Side-chain changes in a minibinder against a rhodanese domain-containing protein

The target was a rhodanese domain-containing protein from Actinomycetota.

Target sequence: MGEQRTWQHRTVWNRTAAVGVLFGSLVFLGCSSKEEVVIPPASAEQVTRLDSAQGKALIDSPAKVLVVDVRPRGEYMSGHLVGAQSIDSTDQAAWEFRTAELDKDLPTVVYCSTAACSENAAGMLIGAGFTQVYDLGGIADWDPSELSVDKPG

Starting binder sequence: GISLSEMVDQFVEEARNSGASLDDLYDDFFYDLLDYWRAEGFSYEELARAVAKGHRAYKRLKREQ

Predicted structure:
């Protein structure tokens, strides 16, 4: 669903009650793990890892989410997640200019060809002041039934 | 050669005449701009101004779609 307005409507109650605690990333209940995909809350101090199902759910959600492909430009051109922006993390000028134009308070999903590359880029985003960084890992490790770059956007 | 500012103008012209995705054209333009800047030795300030000009143009074109 689109969440649309209301960033001010129920400020007090919604912010405090829903935010901090509830569904942390942690499942400490024997609550039956239904098929629901739960997105862990973000932290401005560290990266939040997602598995493929969580990544797909966040990207497909009605929320405004930034999706950043940090691979070299040629790999991005060969196929990337729908809606992903090309921001080559090995190109200092590309990194500087393109990240500066993003809204750093939006949920931001980053991915690369490998988990190590993605983790490094996620840390760079935290260092650049992004407050909701989600590391989707490396394409090589994705569950292909959930995520695929075979169809460029 | 052409200036970085002229490359922005070429991007705008291509975006208006092409059926290609604006986002794809903008990404291509941005990386071509970086390659040209490096190859020709323009100053970083010239690059920054061209990047800003290109981004404003991209936003304007996006609103027009």
């Amino acid at each position: 669903m689109g969440e649309q307005r209301t960033w001010q409507h129920r400020t007090v109650w919604n912010r405090t009650a829903a935010v901090g605690v509830l569904f942390g990333s942690l499942v400490f209940l024997g609550c039956s793990s239904k098929e629901e995909v739960v997105i862990p809350p973000a932290s401005a101090e560290q990266v939040t890892r997602l598995d493929s199902a969580q990544g797909k759910a966040l990207i497909d959600s009605p929320a405004k989410v930034l999706v950043v492909d940090v691979r070299p430009r040629g790999e991005y051109m060969s196929g990337h997640l729908v809606g992903a922006q090309s921001i080559d993390s090995t190109d200092q000028a590309a990194w500087e200019f393109r990240t500066a134009e993003l809204d750093k308070d939006l949920p931001t999903v980053v991915y690369c060809s490998t988990a190590a590359c993605s983790e490094n880029a996620a840390g760079m985003l935290i260092g650049a002041g992004f407050t909701q960084v989600y590391d989707l890992g490396g394409i090589a490790d994705w569950d292909p039934s959930e995520l695929s770059v075979d169809k460029p956007g | 050669g052409i200036s970085l500012s002229e490359m922005v103008d070429q991007f705008v012209e291509e975006a208006r005449n092409s059926g290609a995705s604006l986002d794809d054209l903008y990404d291509d333009f941005f990386y071509d701009l970086l390659d040209y800047w490096r190859a020709e030795g323009f100053s970083y300030e010239e690059l920054a101004r061209a990047v800003a000009k290109g981004h404003r143009a991209y936003k304007r074109l996006k609103r027009e779609q």

Every structure and effect reported here came from computational prediction, not from measurement.

Round 1 combined Asp28Trp, Phe30Tyr, Tyr31Phe and His55Gly, and the binder showed a large loss of predicted affinity relative to the starting design, which remained the incumbent. In the binder's second helix, Asp28 had formed a salt bridge with target Arg73, and Phe30 had rested against target Ala94, Phe97 and Arg98. Binder Tyr31 had contacted target Arg73, Asp88 and Ala94 and hydrogen-bonded to the target backbone at Ser86 and Asp88. In the third helix, His55 had touched target Glu101. The variant could not be placed reliably on the target. Removing the Tyr31 hydroxyl was one possible cause, but no change was isolated.

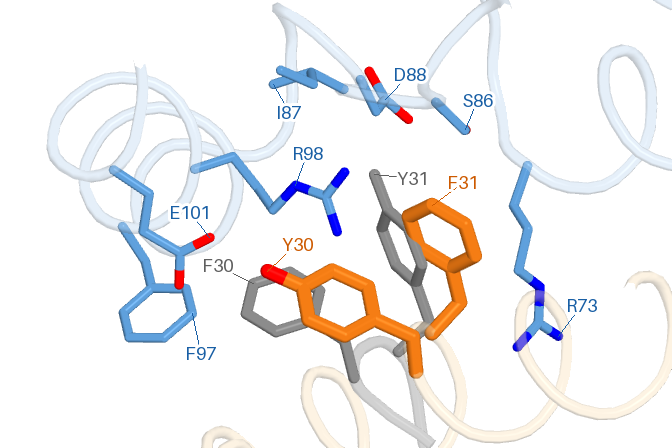
Tyr31Phe and Phe30Tyr near target Arg73, Ser86, Asp88 and Phe97, with old side chains in gray, new ones in orange and target residues in blue. The close-ups each come from a single predicted structure, whose polar contacts are dashed; a bond that most other predictions lack is treated as absent in the text.

With Tyr44Ile in place in round 2, the binder was predicted to bind worse, and the change was dropped. Tyr44, in the third helix, had hydrogen-bonded to target Glu96 while leaning on target Phe97. Isoleucine kept the Phe97 contact but had no hydroxyl to offer the carboxylate, which suggested that nonpolar contact alone did not replace the tyrosine.

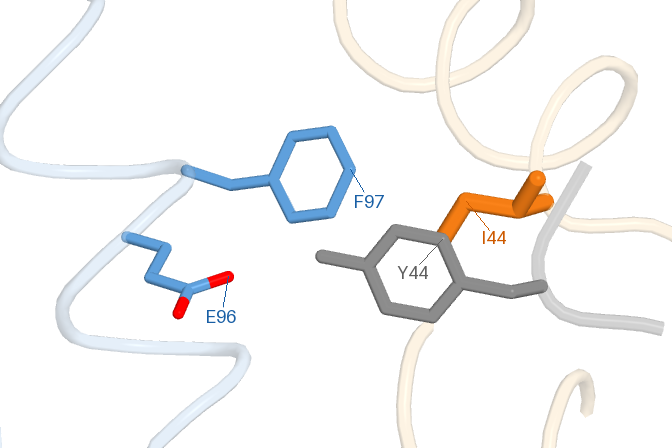
Tyr44Ile beside target Glu96 and Phe97.

Carrying Phe30Gln in round 3, the design was computed to be a far weaker binder than the incumbent. The phenyl ring had covered Ala94, Phe97 and Arg98 on a target helix, and without it no dependable binding arrangement emerged. A flexible, polar amide was probably a poor match for a surface made of a methyl group, an aromatic ring and an arginine's hydrocarbon stem.

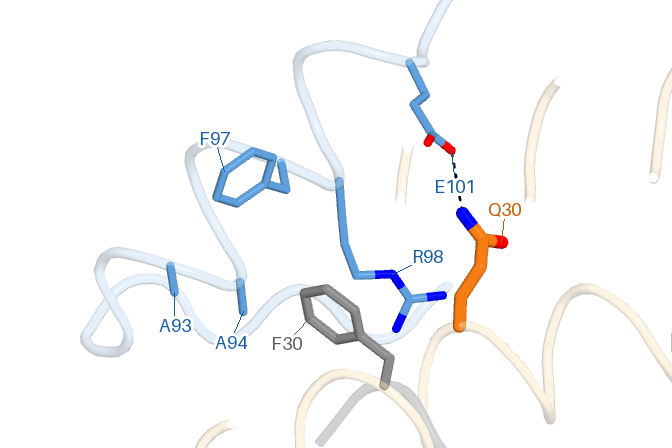
Phe30Gln with target Ala94, Phe97 and Arg98.

With Asp27Glu, Leu34Tyr, Arg38Tyr and Ala48Ile installed in round 4, the design was expected to prove a much inferior binder. Along the incumbent's second helix, Asp27 formed salt bridges with target Arg73 and Arg98, Leu34 lay against target Ala93 and Ala94, and Arg38 paired with target Asp91. Ala48, in the third helix, touched target Phe97. The variant's position on the target was uncertain. Larger residues at 34 and 48 may have crowded the target helix, and tyrosine at 38 lacked the charge for a salt bridge, but these effects could not be separated.

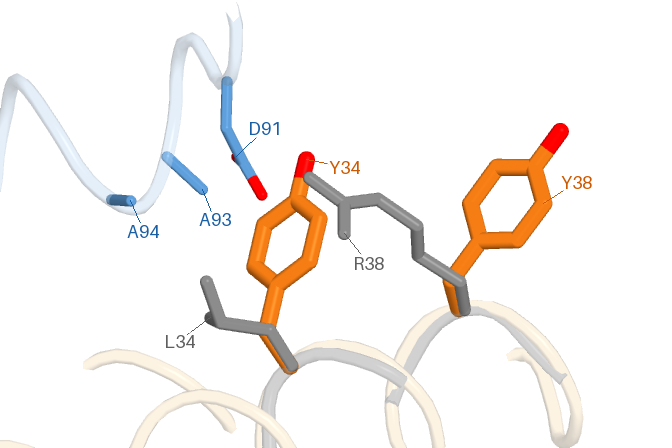
Leu34Tyr and Arg38Tyr near target Asp91, Ala93 and Ala94, with the variant superimposed on the earlier design's pose.

In round 5, the binder carrying Arg38Glu showed a loss of predicted affinity compared with the incumbent. The salt bridge to Asp91, in a target loop, disappeared, and the glutamate found no lasting partner. The reversal put a negative charge where an acidic target residue had met a positive one, so repulsion may have added to the cost.

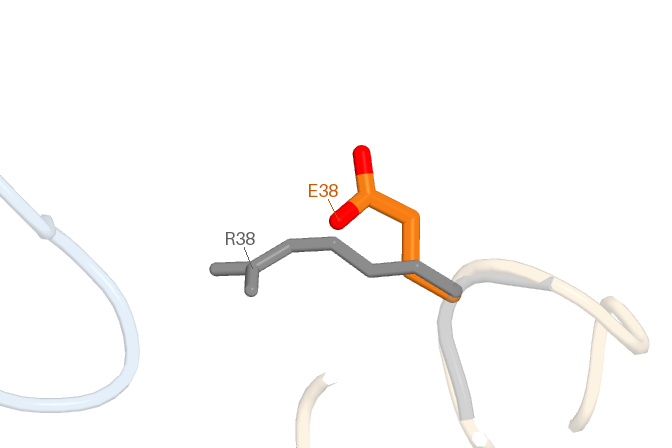
Arg38Glu, with the old binder superimposed on the new pose and no target residue near enough to draw.

With Asp28Glu in place in round 6, the binder was predicted to bind better, and it became the incumbent. Aspartate had formed a salt bridge with target Arg73, whereas the longer glutamate only grazed that residue. Meanwhile, binder Tyr31 shifted its packing from target Asp88 to Ser86. That adjustment may have helped, but the contacts at position 28 did not themselves explain the gain.

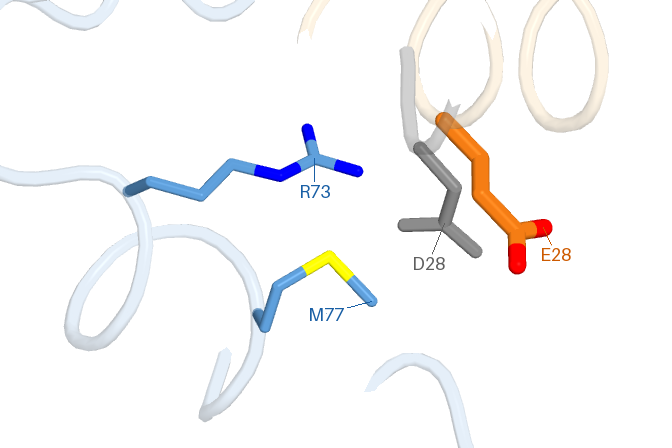
Asp28Glu near target Arg73 and Met77.

Carrying Phe30Ile, Tyr31His and Tyr44Asn in round 7, the design was modelled as a far weaker binder than the new incumbent, and it had no trustworthy placement. Each change shrank an aromatic interface residue: Phe30 and Tyr44 had flanked target Phe97, and Tyr31 had reached the target backbone at Ser86 and Asp88. Lost surface and reach were a reasonable explanation, although the share of each change was unknown.

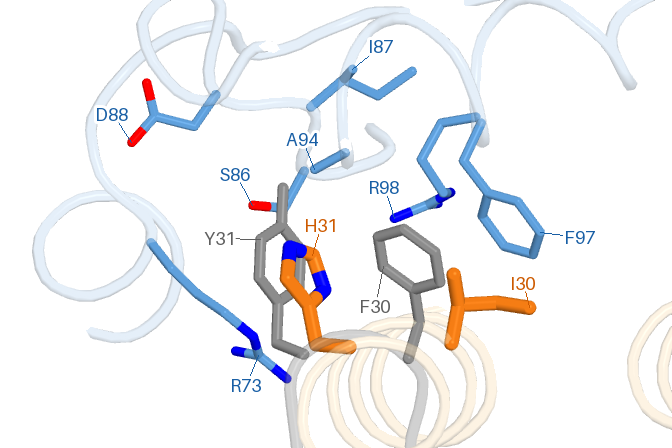
Tyr31His and Phe30Ile with target Arg73, Ser86, Asp88, Ala94 and Phe97.

With Tyr26Lys installed in round 8, the design was expected to be a much poorer binder. Tyr26, in the second helix, had lain against target Glu101 and hydrogen-bonded to it. Lysine could in principle have paired with that glutamate, yet the complex was no longer predicted with confidence. The rigid ring and its hydroxyl apparently supplied something that a complementary charge did not.

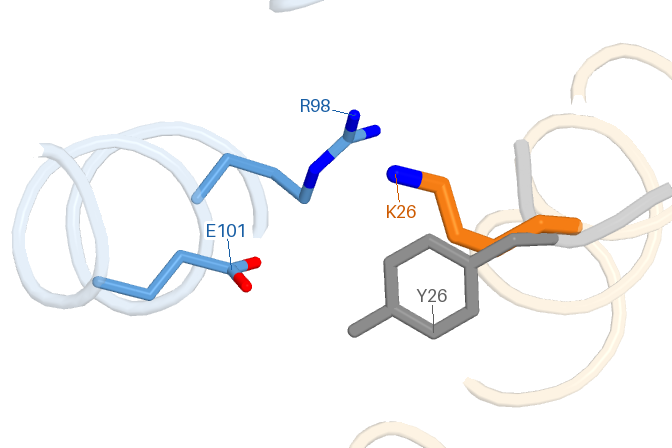
Tyr26Lys beside target Arg98 and Glu101.

In round 9, the binder carrying Glu28Gln, Arg38Lys and Ala48Pro showed a large drop in computed affinity against the incumbent. The original residues had brushed target Arg73, paired with target Asp91 and touched target Phe97, respectively, and the variant's contacts could not be assigned. Proline lacks a backbone amide hydrogen and may have distorted the third helix, so the round did not establish whether lysine could serve at position 38.

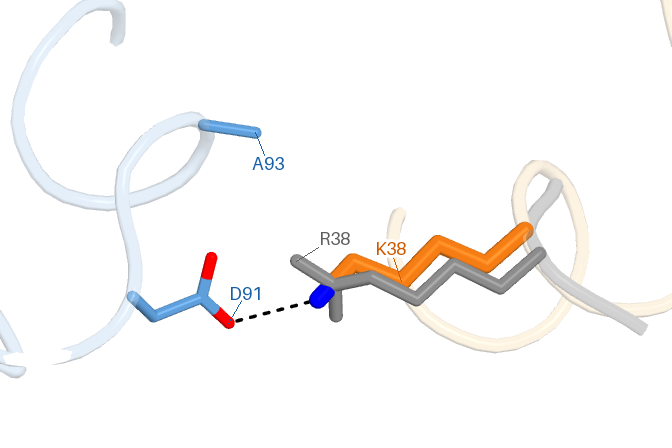
Arg38Lys near target Asp91 and Ala93.

With Asp27Gln in place in round 10, the binder was predicted to bind the target better, and the change was carried forward alongside Asp28Glu. The salt bridges to target Arg73 and Arg98 gave way to close contact with target Tyr76 and Ser86, including hydrogen bonds to Tyr76 and the Ser86 backbone. Binder Tyr31 gained a hydrogen bond to target Ser86, while it and Phe30 lost contact with target Ala94. An amide can both donate and accept hydrogen bonds, which probably suited this target strand better than a carboxylate did.

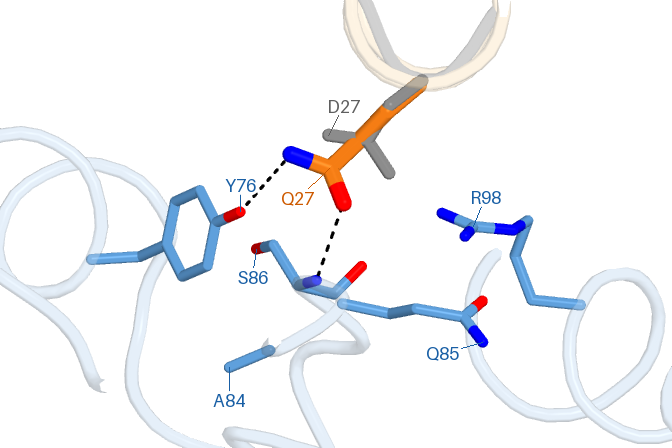
Asp27Gln with target Tyr76, Gln85, Ser86 and Arg98, the old binder being superimposed on the new pose.

Carrying His55Arg in round 11, the design was computed to be a far weaker binder than the incumbent. Histidine had rested against target Glu101, and arginine preserved that contact and added a salt bridge to the same residue. These seemingly favorable contacts did not account for the loss.

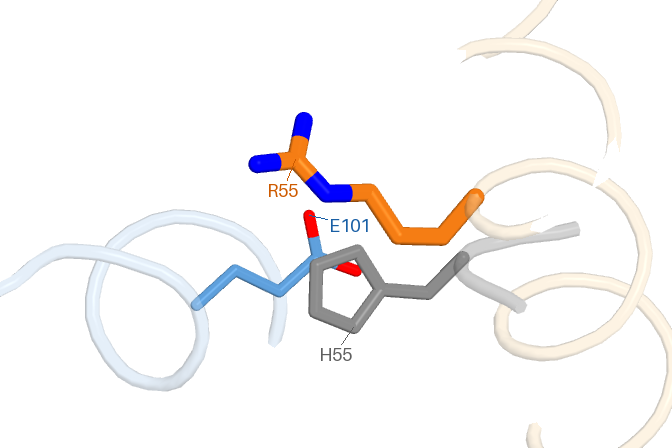
His55Arg beside target Glu101.

With Gln10Ile installed in round 12, the design was expected to prove a greatly inferior binder. Position 10 lay in the binder's first helix, and neither residue made a persistent contact with the target. The interface offered no explanation, although an effect on the binder's own fold was possible.

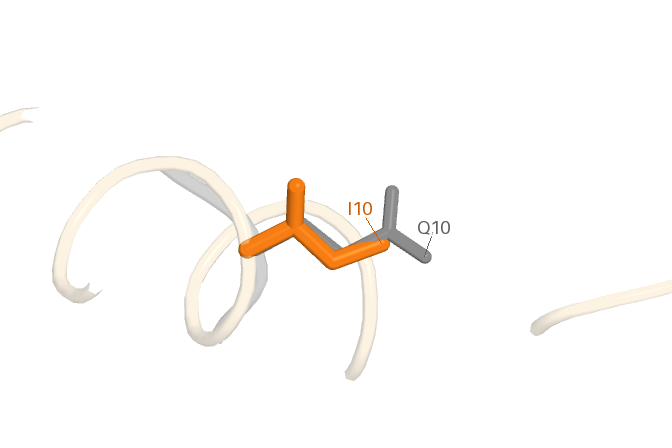
Gln10Ile, with no target residue near enough to draw.

In round 13, the binder carrying Glu14Arg, Gly54Asn and Tyr58Phe showed a gain in predicted affinity and replaced the incumbent. Position 14 lay in the first helix and the others in the third, and none engaged the target steadily before or after. The benefit was presumably indirect, perhaps through altered charge or the replacement of a flexible glycine within a helix, and could not be assigned to one change.

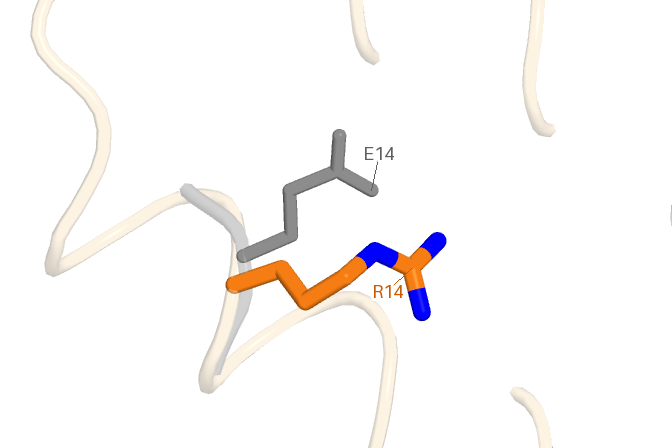
Glu14Arg, with no target residue within drawing distance.

With Gln27Glu, His55Tyr and Phe58Tyr in place in round 14, the binder was predicted to bind far worse. Gln27 had hydrogen-bonded to target Tyr76 and nestled against Tyr76, Gln85 and Ser86. Glutamate gave up those contacts, kept the bond to the Ser86 backbone and formed a salt bridge with target Arg98. Binder Tyr55 touched target Glu101 as histidine had, and position 58 still had no regular partner. The result agreed with a preference for a neutral amide at 27, though the other changes may have contributed.

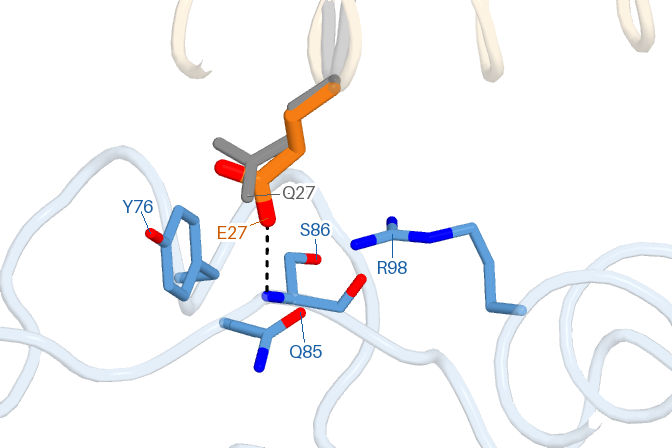
Gln27Glu with target Tyr76, Gln85, Ser86 and Arg98, the old binder being overlaid on the new pose.

Round 15 applied His55Arg alone to the incumbent from round 13, and the design was modelled as a weaker binder. Arginine again lay against target Glu101, this time hydrogen-bonding to its backbone, and binder Phe30 regained contact with target Ala94. The added contacts left the loss unexplained, and histidine was retained.

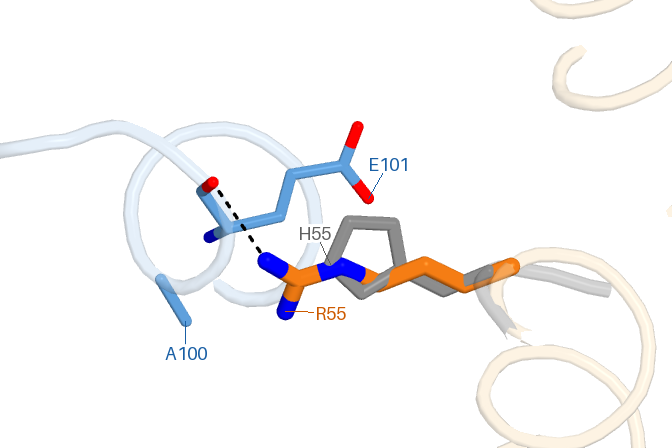
His55Arg near target Ala100 and Glu101.

With Met7Leu, Gly19Asp, Ser21Asp and His55Arg installed in round 16, the design was expected to prove a superior binder, and it became the incumbent. Position 7, in the first helix, and positions 19 and 21, in the following loop, made no sustained target contact in either form. Arg55 touched target Glu101 as histidine had, and binder Phe30 recovered its contact with target Ala94. Because His55Arg alone had lost twice, the gain probably depended on one or more of the accompanying changes, in a way the contacts did not reveal.

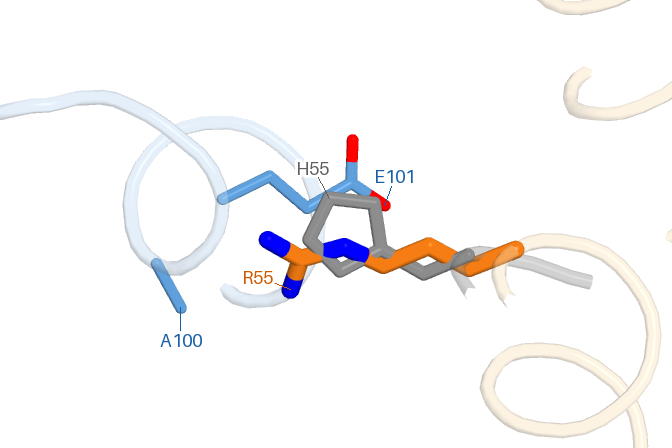
His55Arg with target Ala100 and Glu101.

The design from round 16 was the best overall, with a confidently modelled interface and far better predicted binding than the start. It carried Met7Leu, Glu14Arg, Gly19Asp, Ser21Asp, Asp27Gln, Asp28Glu, Gly54Asn, His55Arg and Tyr58Phe.

Final binder sequence: GISLSELVDQFVERARNSDADLDDLYQEFFYDLLDYWRAEGFSYEELARAVAKNRRAFKRLKREQ

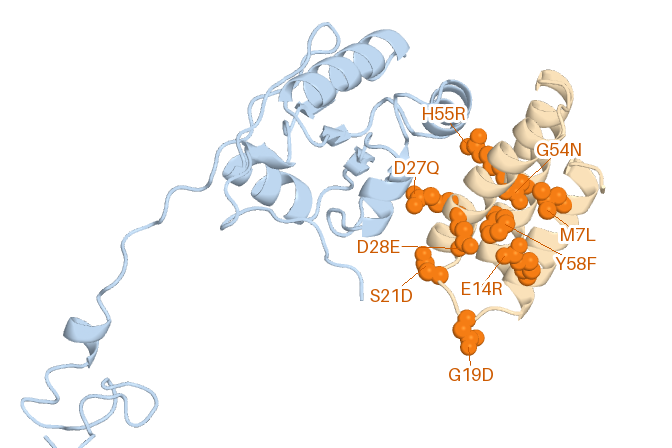
The final complex, with the target in pale blue, the binder in pale orange and side chains that differ from the start as orange spheres.

Taken together, the predictions favored a binder whose second and third helices covered the target helix around Phe97 with aromatic and aliphatic side chains. Binder Phe30, Tyr44, Leu47, Ala48 and Val51 surrounded that residue, while Leu34 and Trp37 met target Ala93. Single changes supported phenylalanine at 30, tyrosines at 26 and 44 for hydrogen bonds to target Glu101 and Glu96, and a positive residue at 38 opposite target Asp91. Near target Tyr76 and Ser86, the favored residues were neutral hydrogen-bonding ones, Gln27 and Tyr31, although the latter was never changed alone. Glutamate was preferred to aspartate at 28, and binder Asp32 and Asp35, neither of which was varied, paired with target Arg73 in the final model.

The predictions disfavored replacing the interface aromatics with smaller or more flexible residues and placing an acid at 27 or 38. Bulk at 34 and 48 and proline in the third helix were also suspect, though only from combined changes. An additional salt bridge was no guarantee of better predicted binding, and arginine at 55 was accepted only together with other changes. Positions away from the interface also mattered, with isoleucine at 10 strongly disfavored despite having no steady contact with the target.